# Tuning a nanobody against a PemK/MazF family toxin

A histidine projects from a helix near the end of the target chain, flanked by lysines and followed by isoleucines and a glutamate. That helix and its neighboring loops formed the binding site on a type II toxin-antitoxin system PemK/MazF family toxin from Thomasclavelia ramosa.

Target sequence: MNIKRGEVYYINIENKTNHIQNGHRPYLIVSNNKCNEYSPTLLAVALTTKLKRLEMPTHVEINDLKVKSMALCEQIFTVSRDDICDENYMGTISNKTLHKINIALIESLGIID

Starting nanobody (VHH): QVQLQESGGGLVQPGGSLRLSCAASGRLSSRYYVSWFRQAPGKEREFVAVASSSFRSAFYADSVQGRFTVSRDDAKNTVYLQMNSLKPEDTAVYYCAIIDLPPGKPPQEYWGQGTQVTVSS

Predicted starting complex, target first:
Amino acid sequence: MNIKRGEVYYINIENKTNHIQNGHRPYLIVSNNKCNEYSPTLLAVALTTKLKRLEMPTHVEINDLKVKSMALCEQIFTVSRDDICDENYMGTISNKTLHKINIALIESLGIID
Amino acid sequence: QVQLQESGGGLVQPGGSLRLSCAASGRLSSRYYVSWFRQAPGKEREFVAVASSSFRSAFYADSVQGRFTVSRDDAKNTVYLQMNSLKPEDTAVYYCAIIDLPPGKPPQEYWGQGTQVTVSS
């Protein structure tokens, strides 16, 4: 199974608090492809179809999938490779959208400034 | 609407230097990110560098780290990419992109039209 940055999978992630996206939903792979190739764990951000608070710099509208979605780049999860299945693949976002994701991650993590 | 225009491209020998400019016409907020990308013939567009509007720190692709520097003219809406120690593999069309973060509004994305850089003897 060849998982790449920018791919979206439907994944079940176990219980968190009420304020965090959780459960069986789409996730966007954001870990680097060397990690994706070799690591038993990957990093992903949650997607939602609820397009609220689009003014937040950590929220990225995604129009590259069958259903209009929003990435929540402040909600970064460690996911097990074992929880990612080819059958649950939902699409790959464009490089243009991935650039927006990268900026939202930089903003969320405070990496610049 | 903000429009971006790159300039400063051209033909340069290996080991030479160029400085690209990205001029914004229109109003940017006090918070934005500027990125540089490049696209060589027959290849996909690749990331070169990113900086915030403060320009205190920046990230660079491994292939240009230590050779390229992003900066800004404090008095103008102009961003620069200083390219030193140029190699033939740096030959590409270079694009600037800005994601502006106006308070209380969705982020707004702008792209320039590109400037050609050719590194050849």

All structures and binding effects here were computed, with no experimental measurement behind them. Numbering runs sequentially along each chain and follows no antibody scheme. Every mutation was in the binder, and each step was built on and compared with the running best, initially the starting design.

## Step 1: Position 35

Serine 35 in CDR1, which hydrogen-bonded to target His99, went to asparagine. Predicted binding was much weaker, and the model could not place the binder reliably. Asparagine is also polar, but it may have been too long for the space beside the histidine.

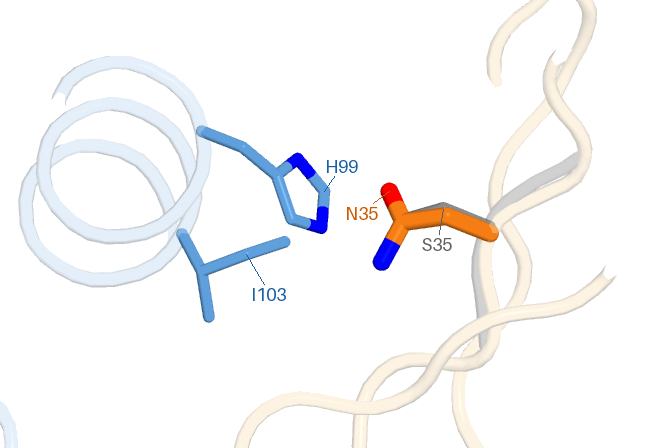
Serine 35 to asparagine overlaid on the earlier pose near target His99 and Ile103, with the old side chain gray, the new one orange and target residues blue. Throughout, dashed lines are the polar contacts of just the one model drawn; a bond that most other predictions lack is treated as absent in the text.

## Step 2: Positions 33 and 105

This step changed tyrosine 33 to serine and lysine 105 to tyrosine. The CDR1 tyrosine had packed against target Ile103 and Ile106 and hydrogen-bonded to Glu107, while the CDR3 lysine only grazed target Glu55.

The pair was computed to be strongly unfavorable, with no dependable pose. Losing the ring that covered the isoleucines was the likelier cause, though neither mutation was tried alone.

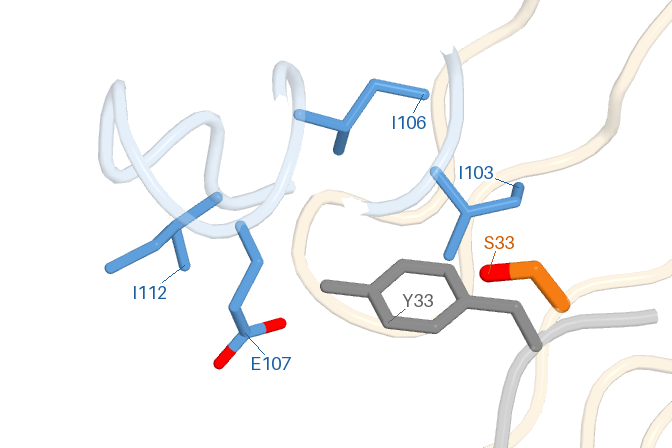
Tyrosine 33 to serine beside target Ile103, Ile106, Glu107 and Ile112.

## Step 3: Positions 54 and 106

Here serine 54 went to asparagine in CDR2, and proline 106 to asparagine in CDR3. The serine had hydrogen-bonded to target Asp113, and the proline had rested on target Leu54.

Predicted binding was about unchanged, and the pair was not kept. Both replacements preserved the old contacts, and binder Asn106 added a hydrogen bond to the backbone of target Glu55. However, binder Ser35 lost its bond to target His99, possibly offsetting that gain.

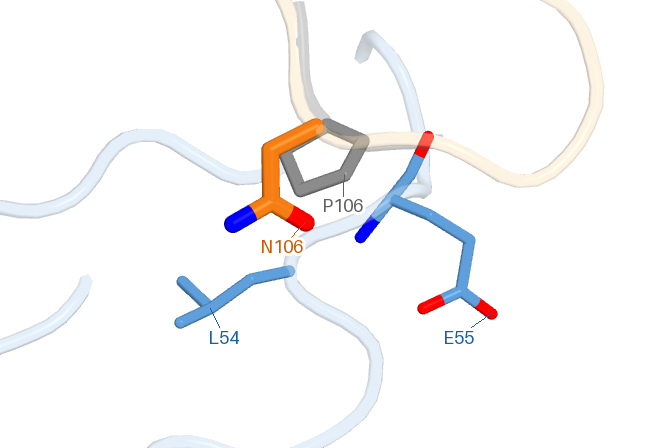
Proline 106 to asparagine beside target Leu54 and Glu55.

## Step 4: Positions 31 and 106

Arginine 31, CDR1's salt-bridge partner for target Glu107, went to aspartate. Alongside it, proline 106 to tyrosine replaced the residue lying on target Leu54.

The result was far weaker predicted binding and an unresolved placement. Aspartate would likely repel the target glutamate, although the bulky tyrosine could also have contributed.

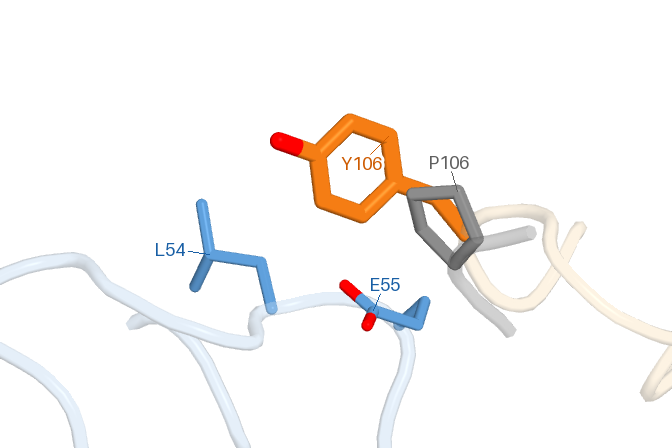
Proline 106 to tyrosine beside target Leu54 and Glu55.

## Step 5: Positions 33, 59, 106 and 107

The mutations were tyrosine 33 to isoleucine, phenylalanine 59 to tryptophan, proline 106 to arginine and proline 107 to methionine. The tyrosine had engaged target Ile103, Ile106 and Glu107, and the CDR2 phenylalanine had covered target Ile111 and Ile112. Binder Pro106 lay on target Leu54, while binder Pro107 skimmed the target loop from Leu54 to Pro57.

This set was computed to be highly unfavorable, and no trustworthy complex emerged. With all three CDRs altered, the cause could not be isolated.

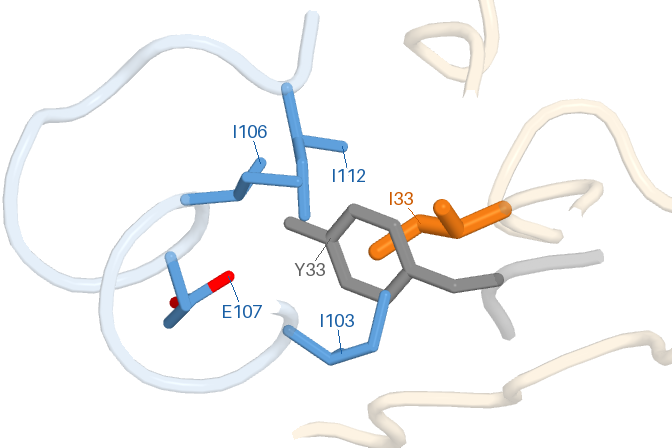
Tyrosine 33 to isoleucine beside target Ile103, Ile106, Glu107 and Ile112.

## Step 6: Position 99

Isoleucine 99 in CDR3, which packed against target Lys100 and Ile103, went to glutamate. Predicted binding became much weaker, leaving the pose uncertain. Despite the nearby lysine, burying a carboxylate against the target isoleucine probably cost more than any attraction repaid.

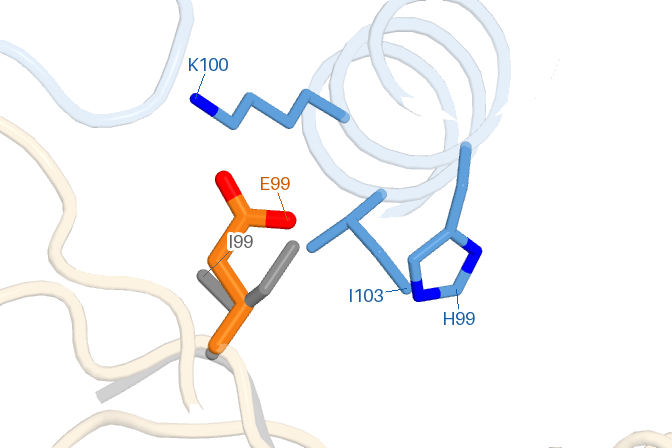
Isoleucine 99 to glutamate overlaid on the earlier pose near target His99, Lys100 and Ile103.

## Step 7: Positions 31 and 33

Arginine 31 to tyrosine came with tyrosine 33 to isoleucine. Both original residues had bonded to target Glu107, and the tyrosine also lay across target Ile103 and Ile106.

Together they were computed to be very unfavorable, without a credible binding orientation. Isoleucine remains hydrophobic but cannot hydrogen-bond through its side chain, and the arginine's charge was gone, so the target glutamate plausibly lost its partners.

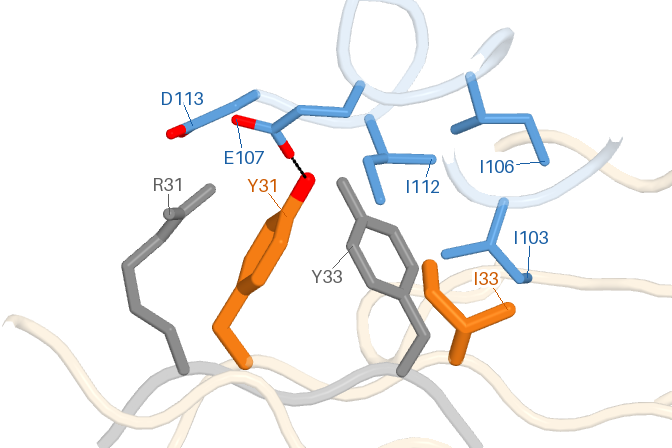
Tyrosine 33 to isoleucine and arginine 31 to tyrosine beside target Ile103, Ile106, Glu107, Ile112 and Asp113.

## Step 8: Positions 31, 33, 54 and 56

CDR1 received arginine 31 to glutamine and tyrosine 33 to arginine, replacing the residues that held target Glu107 and, in the tyrosine's case, Ile103 and Ile106. CDR2 received serine 54 to glycine and arginine 56 to asparagine. That serine had hydrogen-bonded to target Asp113, which the arginine merely brushed.

Predicted binding was far weaker, and the model settled on no convincing arrangement. Moving the positive charge to position 33 may have suited the target isoleucines poorly, but the other mutations clouded that reading.

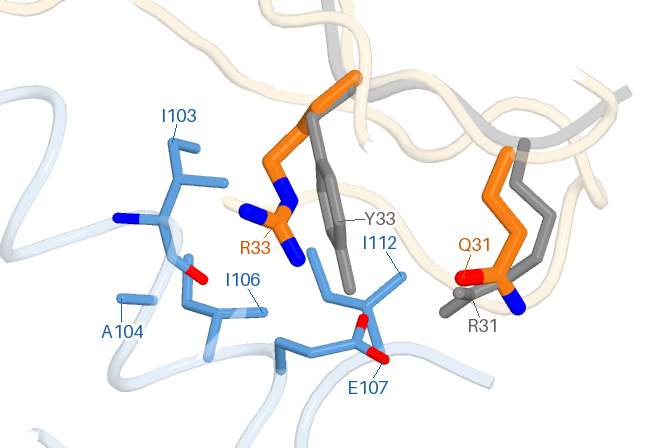
Tyrosine 33 to arginine and arginine 31 to glutamine overlaid on the earlier pose near target Ile103, Ala104, Ile106, Glu107 and Ile112.

## Step 9: Positions 104 and 106

In CDR3, glycine 104 went to alanine and proline 106 to alanine. The glycine had grazed target Glu55, and the proline had packed on target Leu54.

The computed effect was essentially neutral, so the starting design remained the running best. Both alanines touched the target loop only lightly, suggesting that the proline's packing was dispensable.

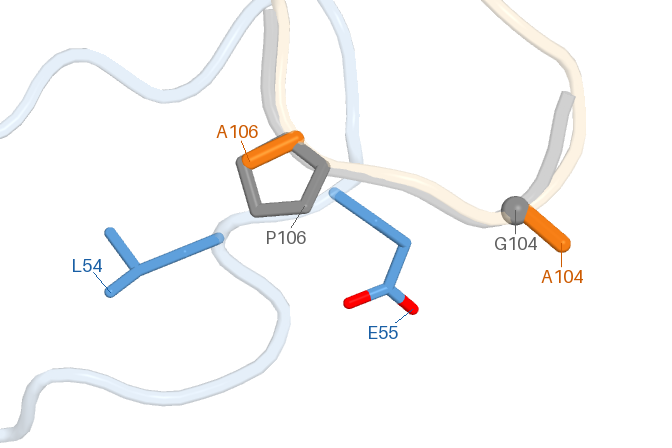
Proline 106 to alanine and glycine 104 to alanine beside target Leu54 and Glu55.

## Step 10: Position 109

Glutamate 109 in CDR3 went to aspartate. It had leaned on target Lys96 and Lys100 and formed a salt bridge with the latter.

The mutation was computed to be favorable and gave a new running best. The aspartate packed only on target Lys100, though later models showed the salt bridge too. Binder Ile99 gained contact with target His99, and framework Trp111 with target Lys96. The shorter acid may have let its neighbors settle closer to the helix.

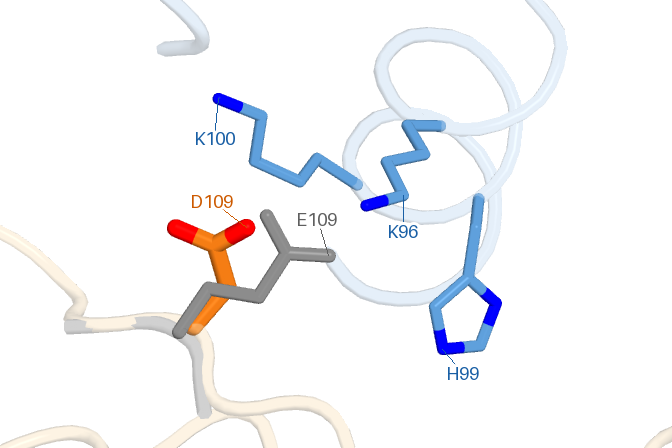
Glutamate 109 to aspartate beside target Lys96, His99 and Lys100.

## Step 11: Positions 31, 57, 59 and 106

This step combined arginine 31 to lysine, serine 57 to threonine, phenylalanine 59 to tyrosine and proline 106 to isoleucine. The arginine had paired with target Glu107, and the CDR2 serine had brushed target Ile112 and Asp113. The phenylalanine had packed on target Ile111 and Ile112, and the proline on target Leu54.

Much weaker predicted binding followed, with no reliable docking. Lysine retains the charge but lacks arginine's hydrogen-bonding geometry, which was one possible explanation among several.

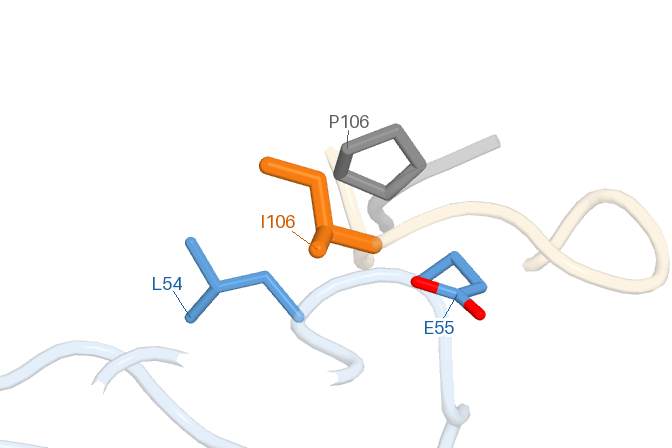
Proline 106 to isoleucine beside target Leu54 and Glu55.

## Step 12: Position 57

Serine 57, in slight contact with target Ile112 and Asp113, went to arginine. Predicted binding stayed about level, and the running best stood. The arginine hydrogen-bonded to the backbone of target Ile111 and packed on Ile112. Ordering such a flexible side chain may have cost about as much as those contacts gained.

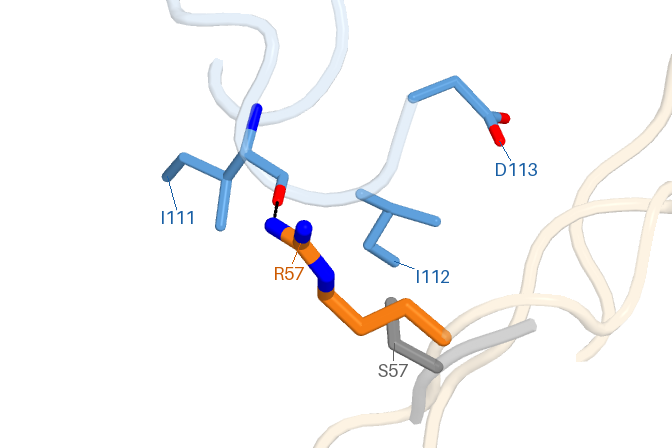
Serine 57 to arginine beside target Ile111, Ile112 and Asp113.

## Step 13: Positions 99 and 106

Isoleucine 99 to valine was paired with proline 106 to glycine. The isoleucine had contacted target His99, Lys100 and Ile103, and the proline target Leu54.

Predicted binding was stronger, and both mutations entered the running best. The valine retained packing on target Ile103, the glycine grazed target Met56 and His59, and binder Pro107 now rested on target Pro57. Smaller residues perhaps allowed CDR3 to reseat, but neither could be credited separately.

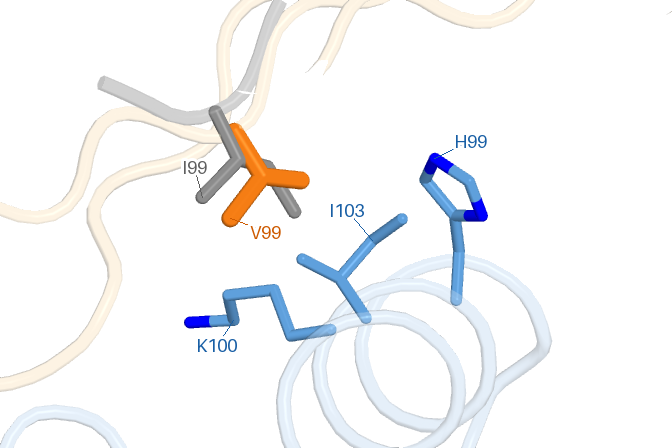
Isoleucine 99 to valine beside target His99, Lys100 and Ile103.

## Step 14: Positions 52 and 109

Serine 52 in CDR2, hydrogen-bonded to target Asp113, went to aspartate. Aspartate 109, salt-bridged to target Lys100, went to tryptophan.

The combination was computed to be strongly unfavorable. The tryptophan spread over target His99, Lys100 and Ile103, and the new aspartate packed on target Ile112. Binder Val50 and Pro107 also gained contacts, but binder Val99 lost target Ile103, and the salt bridge to target Lys100 vanished. Target Asp113 lost its bonds to binder positions 31, 52 and 54, plausibly through repulsion between the acids.

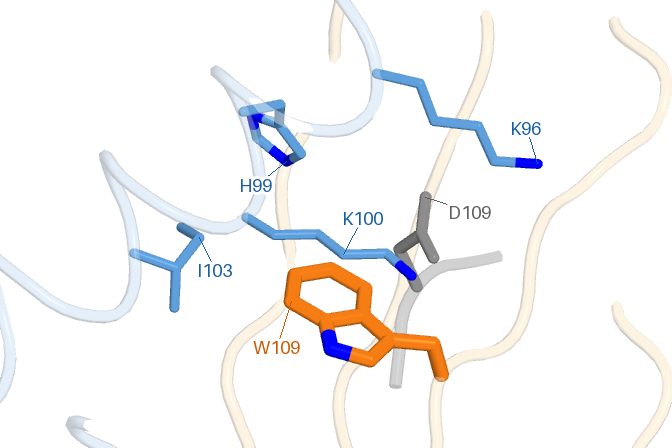
Aspartate 109 to tryptophan beside target Lys96, His99, Lys100 and Ile103.

## Step 15: Positions 28, 57, 102 and 104

The mutations were leucine 28 to threonine, serine 57 to arginine, proline 102 to serine and glycine 104 to valine. The CDR1 leucine and CDR3 proline had no persistent target contact. The serine had skimmed target Ile112 and Asp113, and the glycine target Glu55.

This set was computed to be favorable and became the running best. The arginine again engaged target Ile111 and Ile112, the new serine and valine grazed target Glu55, and the threonine stayed clear. Binder Tyr33 lost some packing on target Glu107. Since the arginine alone had been neutral in an earlier background, these contacts did not readily explain the gain.

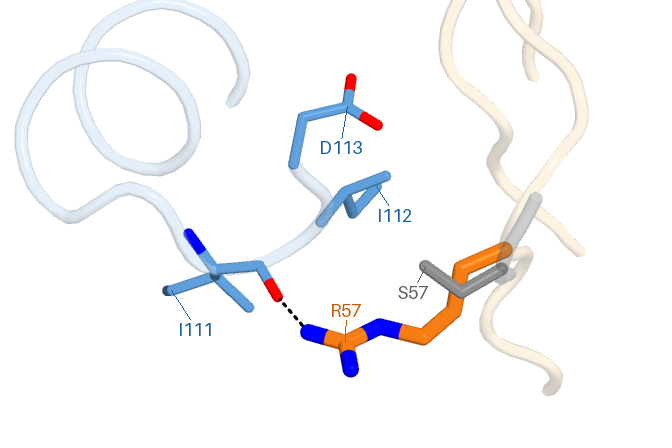
Serine 57 to arginine beside target Ile111, Ile112 and Asp113.

## Step 16: Positions 31, 99, 101 and 103

Arginine 31 to lysine accompanied valine 99 to leucine, leucine 101 to serine and proline 103 to leucine. The arginine had bridged to target Glu107, and the valine had packed on target Lys100 and Ile103. The CDR3 leucine had lain against target Pro57 and Glu107, while the proline grazed target Glu55.

Predicted binding was far weaker, no firm pose was found, and the set was discarded. Lost leucine packing, crowding at position 99 or a poorer salt bridge could each have contributed.

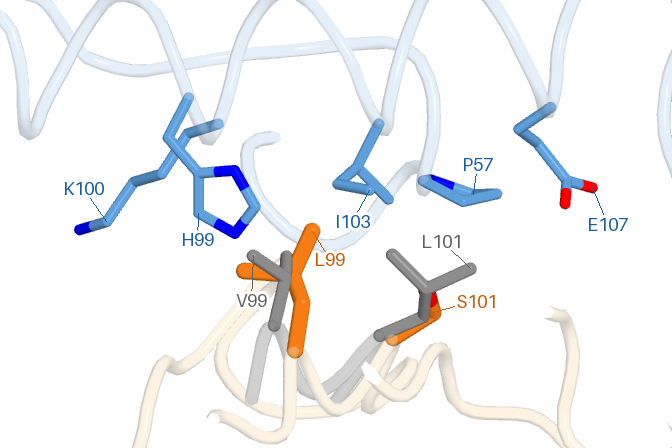
Valine 99 to leucine and leucine 101 to serine beside target Pro57, His99, Lys100, Ile103 and Glu107.

## The overall best design

The step 15 design was the overall best, carrying the mutations from steps 10, 13 and 15. Its interface was modelled confidently, and its predicted binding was much stronger than the starting design's.

Final sequence: QVQLQESGGGLVQPGGSLRLSCAASGRTSSRYYVSWFRQAPGKEREFVAVASSSFRRAFYADSVQGRFTVSRDDAKNTVYLQMNSLKPEDTAVYYCAIVDLSPVKGPQDYWGQGTQVTVSS

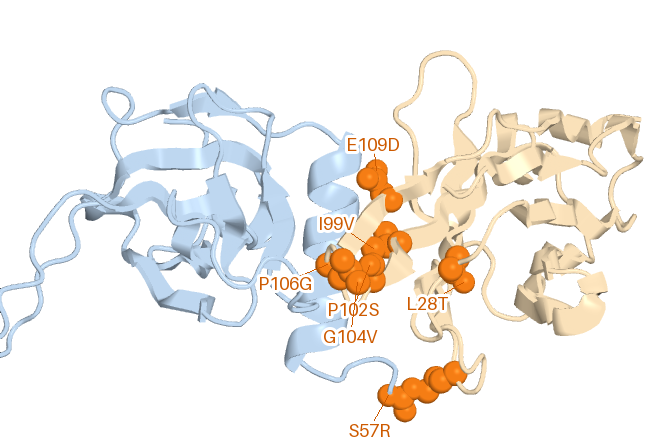
The whole final complex, with the target pale blue, the binder pale orange and side chains that differ from the start as orange spheres.

## What this target wants

Along the target helix, the predictions favored a small hydrogen-bonding serine at binder position 35 for His99, a compact hydrophobe at 99 for Ile103, and a short acid at 109 for Lys100. Framework Phe37 and Trp111 added aromatic packing on that helix. Binder Arg31 and Tyr33 held target Glu107, with the tyrosine also covering the nearby isoleucines. Every variant replacing either fared much worse, though always with other mutations present.

At the target's tail, the favored design offered Ser52 and Ser54 to Asp113, and Val50, Arg57 and Phe59 to the patch formed by Ile111 and Ile112. Binder Leu101 and Pro107 covered target Pro57, while position 106 accommodated glycine, alanine or asparagine.

The predictions argued most directly against asparagine at binder position 35 and glutamate at 99. Less certainly, they disfavored acids facing target Glu107 or Asp113, and bulky residues at binder positions 106 and 109.